# Shaping a minibinder against a bacterial Smr domain

The target is a bacterial Smr domain-containing protein: MKGASWESPEISPPSKILNIRKKRFEEAEDMLLNWLDDLDLHEIKKATVIHGKSGGVLREMTKKTLEKDKRVTDIKNHDEKGNASLGAMSFIMNSK

The starting binder has 87 residues: METLEELIRRFDETAAEYLAAAEAHAAAEDPEERRRAFRRLVRADKRFFDARDDLLAYLERHGLDGPESERVEEAADRTIDPVNGDD

The site on the target combines a basic loop (Arg21, Lys22, Lys23, Arg24), a glycine-rich loop (Gly52 to Gly56), the loop residue Leu86, and a helical surface (Phe25, Val57, Leu58, Glu60, Met61, Lys64). The binder meets it with three helices and a C-terminal loop, or tail.

All structures and binding effects here are computed, and none has been tested by experiment. Each candidate is compared with the parent sequence, the best design so far, and its edits are discarded unless it takes over that role.

## 1. L19R and F49H

With L19R in helix 1 and F49H in helix 2, the candidate is predicted to bind more weakly. Position 19 has no steady target contact in either form. His49 still rests against target Arg24 but lacks the backbone hydrogen bond that Phe49 makes to it. Binder Arg34 and Gly85 also lose their links to target Glu60 and Lys53. Position 49 is the likelier cause, though neither edit is tested alone.

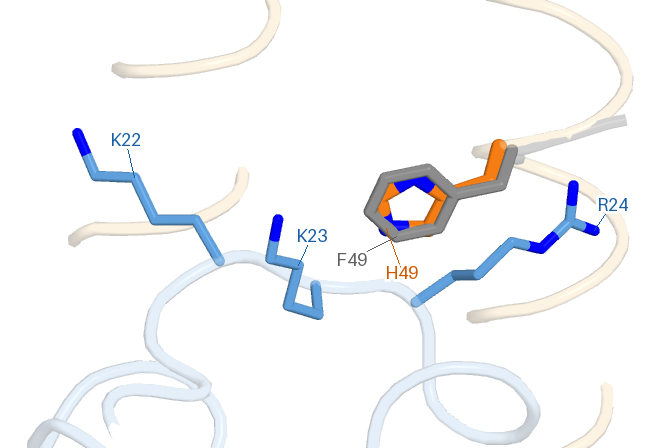
F49H beside target Lys22, Lys23 and Arg24, with the old side chain gray, the new one orange and target residues blue. Here and below, any dashes link polar atoms that lie close in one sampled model; only those that persist from model to model count as bonds in the text.

## 2. P82R and N84D

The tail edits P82R and N84D leave predicted binding about the same. Pro82 only grazes the target, and Arg82 finds no lasting partner. Asn84 packs and hydrogen-bonds at target Leu58, whereas Asp84 bonds through its backbone to Ser54. Other tail contacts are lost while binder Asp81 gains a salt bridge to target Arg21, suggesting that the tail has several comparable arrangements.

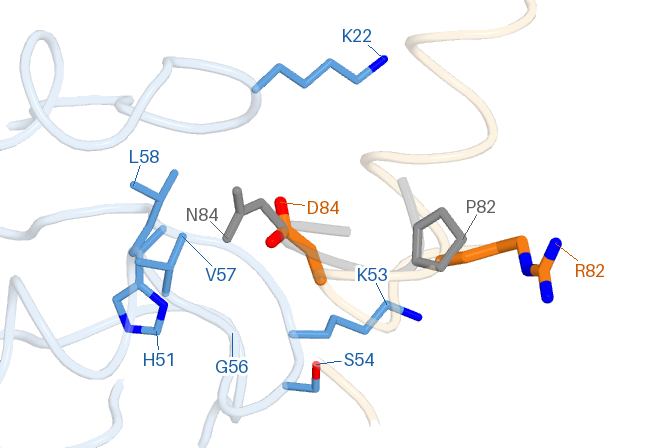
P82R and N84D near target Lys53, Ser54 and Leu58.

## 3. K46D

Reversing a charge in helix 2 with K46D makes little difference to the modelled interface. Lys46 lies at the fringe of target Arg24 and Glu26. Asp46 forms a salt bridge with the arginine but sits near the glutamate, so attraction and repulsion may cancel.

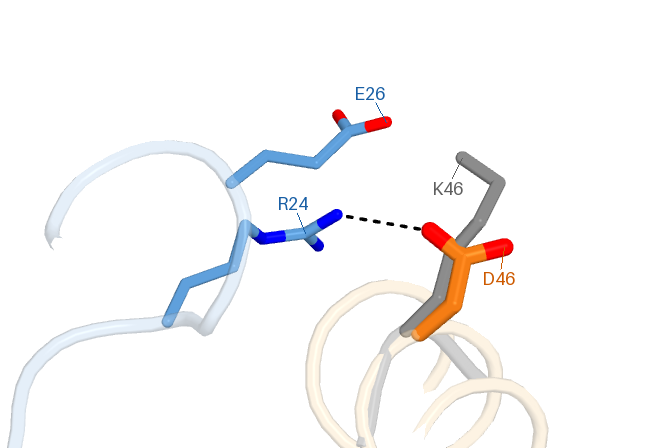
K46D with target Arg24 and Glu26.

## 4. L41F and D81P

When L41F in helix 2 joins D81P in the tail, the modelled interface deteriorates sharply, and the binder cannot be placed reliably. In the parent sequence, Leu41 packs against target Val57 and Asp81 pairs with target Lys22. A larger ring could crowd the valine, while proline removes a charge and restricts the backbone. Either could be responsible.

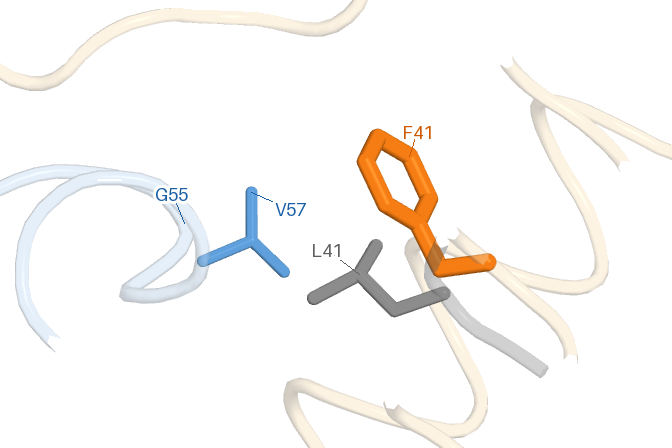
L41F beside target Gly55 and Val57.

## 5. D87M

Predicted binding is essentially unchanged by D87M, at the end of the tail. Asp87 merely brushes target Lys53, while Met87 lies against target Arg21 and Ile50. Packing at a chain end may be too easily disturbed to contribute much.

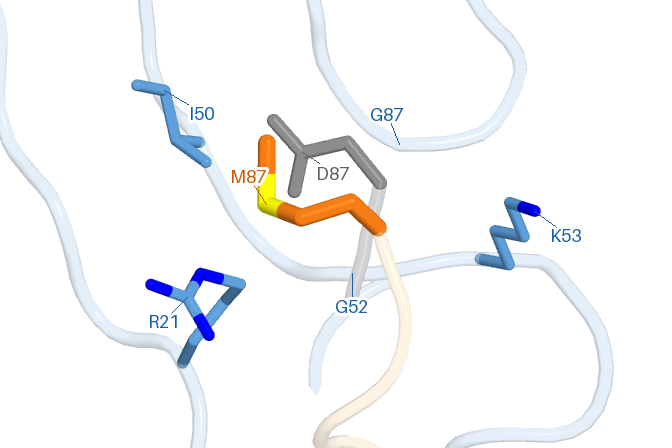
D87M near target Arg21, Ile50 and Lys53.

## 6. D86E

The candidate carrying D86E is predicted to bind more weakly. Glu86 preserves the packing and salt bridge with target Arg21, but its neighbours shift. Binder Asn84 stops packing on target Leu58 and replaces Gly85 as the backbone partner of target Lys53. The extra methylene may keep the charge pair at the expense of the tail's fit.

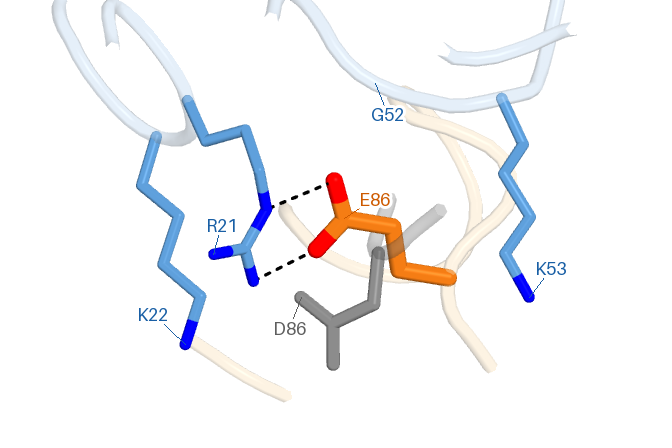
D86E with target Arg21, Lys22, Gly52 and Lys53.

## 7. D53E

D53E, in helix 2, has no clear effect on predicted binding. Glu53 hardly reaches target Arg24, with which Asp53 forms a salt bridge, and binder Phe49 loses its hydrogen bond to that arginine. These losses seem affordable, perhaps because binder Asp50 still pairs with it.

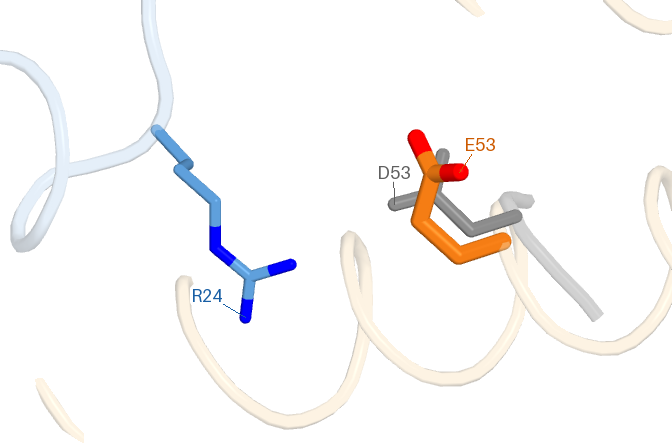
D53E beside target Arg24.

## 8. A22F

With A22F in helix 1, the modelled interface deteriorates. Ala22 sits just within reach of target Gly55, and Phe22 packs against Gly56. The added contact does not explain the loss, although a bulky ring may prevent a close approach to the glycine-rich loop.

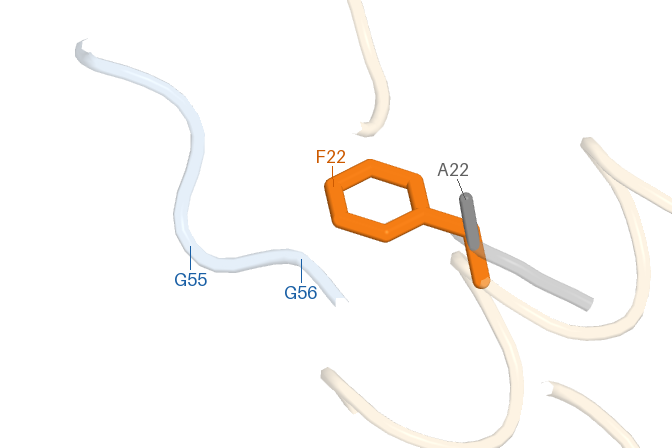
A22F facing target Gly55 and Gly56.

## 9. H25F and G85Y

Combining H25F in helix 1 with G85Y in the tail gives a candidate predicted to bind more tightly, and it becomes the parent sequence. At position 25, a hydrogen bond to target Glu60 gives way to packing on it. At position 85, a backbone bond to target Lys53 likewise becomes packing. Aromatic rings can cover the nonpolar stems of such charged side chains, which may explain the gain, but the two contributions cannot be separated.

Elsewhere, binder Ala22 settles against target Gly55, and Asp77 takes over from Asp81 as the salt-bridge partner of target Lys22. Binder Asp45 stops packing on target Phe25, and binder Val83 loses its bond to Gly56.

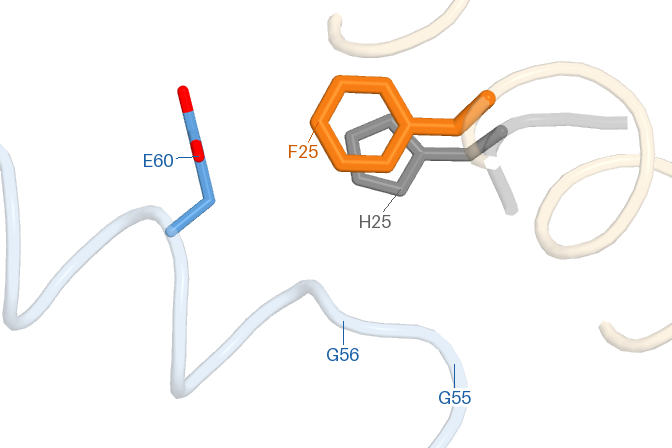
H25F with target Gly55, Gly56 and Glu60.

## 10. D81R

Weaker binding is predicted for D81R. In the parent sequence, this tail aspartate now pairs with target Arg21 and packs on Ser54. Arg81 holds no stable contact, and binder Phe49 slips off target Lys23. A positive charge is probably unwelcome among so many basic target residues.

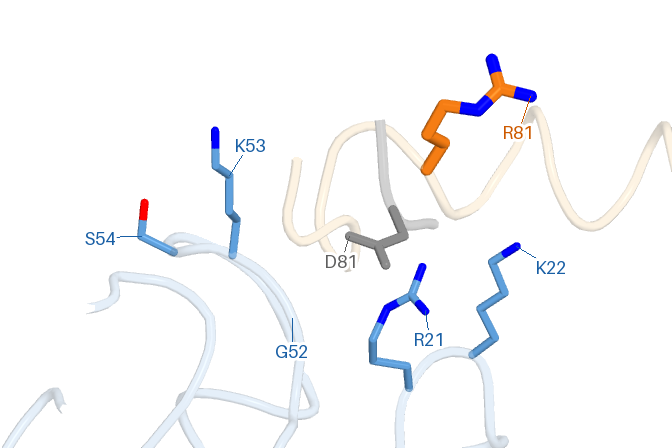
D81R near target Arg21, Lys22, Lys53 and Ser54.

## 11. F38R and F49Y

The helix 2 edits F38R and F49Y are predicted to bind far more weakly, with no dependable binding geometry. Binder Phe38 normally covers target Phe25, Val57 and Glu60, while Phe49 lies along Lys23 and Arg24. Putting a charge on the largely hydrophobic patch looks more disruptive than adding a hydroxyl at position 49, but the pair cannot establish that.

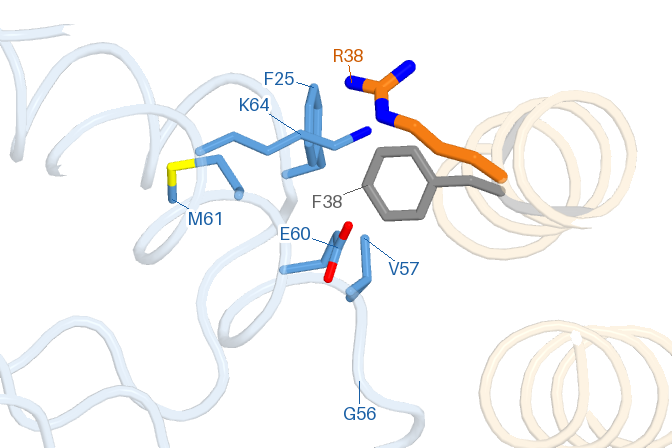
F38R laid onto the earlier design's pose, near target Phe25, Val57 and Glu60.

## 12. D45I

After D45I in helix 2, the modelled interface deteriorates severely and the binder's position becomes uncertain. Asp45 hydrogen-bonds to the backbone of target Phe25. Isoleucine's side chain cannot do so, and its branch near the main chain may also fit poorly.

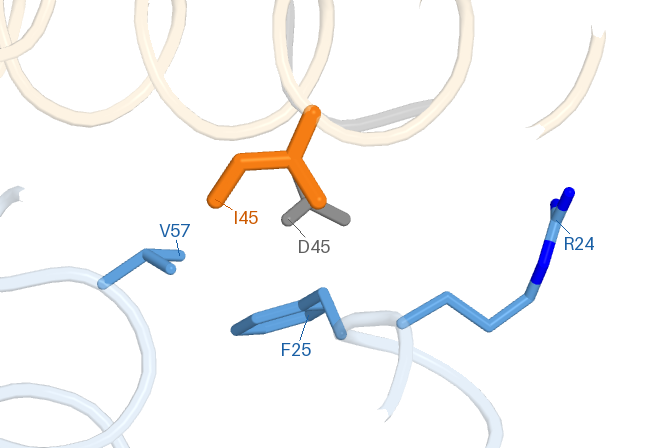
D45I laid onto the earlier design's pose, beside target Arg24, Phe25 and Val57.

## 13. F25V and F38E

Together, F25V and F38E cause a large drop in predicted binding, and no trustworthy complex emerges. Both binder rings pack on target Glu60, and Phe38 also covers target Phe25 and Val57. Valine offers less surface, and glutamate brings a like charge toward Glu60, so both edits may contribute.

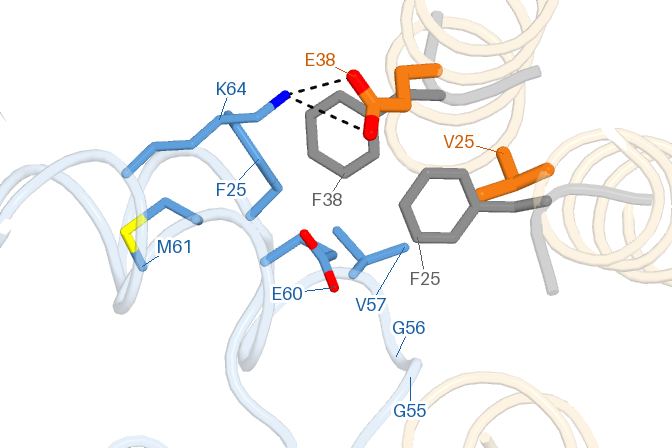
F25V and F38E with target Phe25, Val57, Glu60 and Lys64.

## 14. R34S

The helix 2 edit R34S is predicted to bind much more weakly, leaving the docking in doubt. Arg34 makes only glancing contact with target Glu60 in this parent sequence, so the contacts do not explain so large a loss. Longer-range charge attraction or support for the binder's fold may matter.

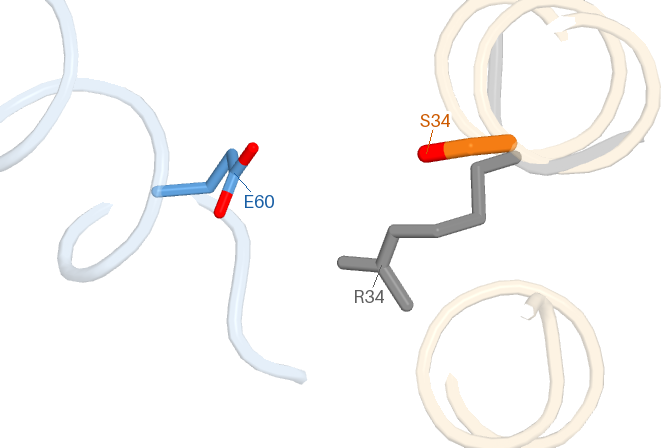
R34S laid onto the earlier design's pose, near target Glu60.

## 15. F38E and D87E

The modelled interface deteriorates greatly with F38E and D87E. Glu38 reaches target Lys64 for a salt bridge but gives up the ring's packing on target Phe25, Val57 and Glu60. Glu87 loses the hold that Asp87 now has on target Arg59 and Leu86, and binder Ile80 leaves target Lys22. The new charge pair does not offset these combined losses.

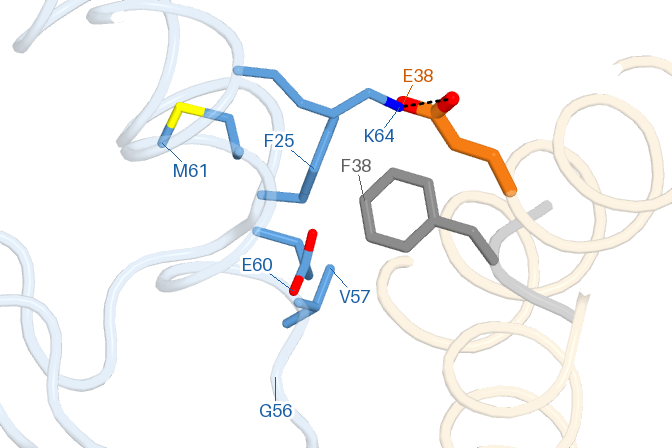
F38E among target Phe25, Val57, Glu60 and Lys64.

## 16. D45Y

D45Y is predicted to bind more tightly, and this candidate becomes the parent sequence. Asp45 bonds to the backbone of target Phe25. Tyr45 bonds to the backbone of Lys23 instead, and packs against target Lys23, Arg24, Phe25 and Val57. Binder Tyr18 also gains a hydrogen bond to the backbone of target Ser54, and Asp81 packs on target Lys22.

Set beside D45I, this suggests that position 45 needs a polar group for the target backbone, and benefits from a ring that also fills the surrounding space.

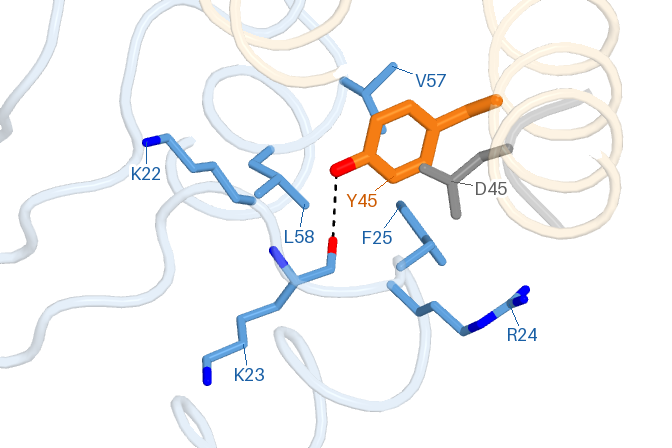
D45Y with target Lys23, Arg24, Phe25 and Val57.

## 17. F25K and L41A

Predicted binding falls steeply with F25K and L41A. Binder Lys25 still packs on target Glu60, as the ring does, but forms no salt bridge. Ala41 scarcely reaches target Val57, which leucine covers. New contacts from binder Lys46 to target Phe25 and Glu26 fail to compensate.

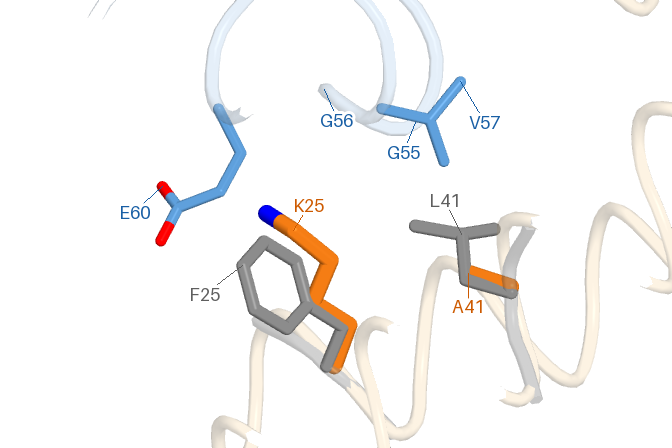
F25K and L41A near target Gly55, Gly56, Val57 and Glu60.

## 18. F25K

On its own, F25K also makes the modelled interface deteriorate sharply. Lys25 abandons the ring's packing on target Glu60 and lies near the like charge of Arg59. Binder Ala22, Phe38 and Phe49 lose packing on target Gly55, Val57 and Lys22, respectively, so the ring may help seat the whole binder. This edit could account for the previous candidate's loss, leaving the cost of L41A unknown.

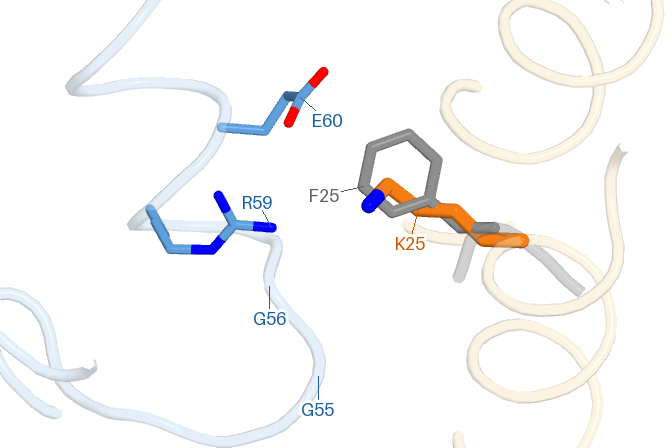
F25K beside target Arg59 and Glu60.

## 19. F38S

The candidate with F38S is predicted to bind far more weakly. Phe38 packs on target Val57 and Glu60, whereas Ser38 has no lasting contact. Binder Ala22 also leaves target Gly55, although Lys46 gains contacts with target Phe25 and Glu26. This single edit supports the inference that the arginine and glutamate variants suffer from losing the ring's hydrophobic bulk.

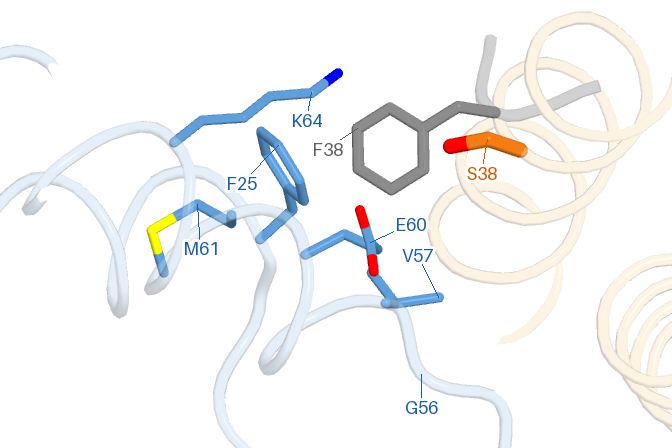
F38S with target Phe25, Val57, Glu60 and Met61.

## What the target asks of a binder

The best design is candidate 16, which carries H25F, D45Y and G85Y. It has a confidently modelled interface and is predicted to bind far more tightly than the starting binder.

Its sequence is: METLEELIRRFDETAAEYLAAAEAFAAAEDPEERRRAFRRLVRAYKRFFDARDDLLAYLERHGLDGPESERVEEAADRTIDPVNYDD

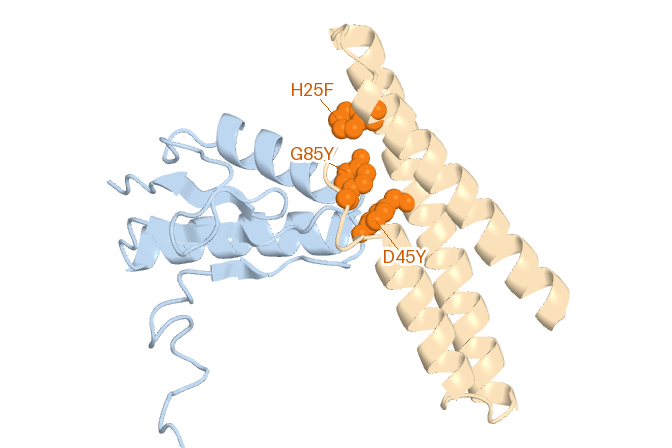
The final complex, with the target pale blue, the binder pale orange and side chains that differ from the start as orange spheres.

The predictions favor a hydrophobic centre, with binder Phe25 and Phe38 against target Glu60, Phe38 and Leu41 on Val57, and Val42 on target Phe25. At position 45 they favor tyrosine, which both packs and hydrogen-bonds to the target backbone.

Along the basic loop, the favored design combines rings with acids. Binder Phe49 lies across target Lys22 to Arg24, while Asp50 and Asp53 pair with Arg24, Asp77 with Lys22, and Asp81 with Arg21. At the glycine-rich loop, a small binder Ala22 allows a close approach, Tyr18 and Ile80 bond to the target backbone, and Tyr85 rests on Lys53.

The models argue against small polar or charged residues at binder position 38, lysine at 25, isoleucine at 45, bulk at 22 and a positive charge at 81. They also favor keeping Arg34 and Asp86. Positions 46, 53, 82, 84 and 87 appear more forgiving, at least in the starting design, where changing their contacts has little effect on predicted binding.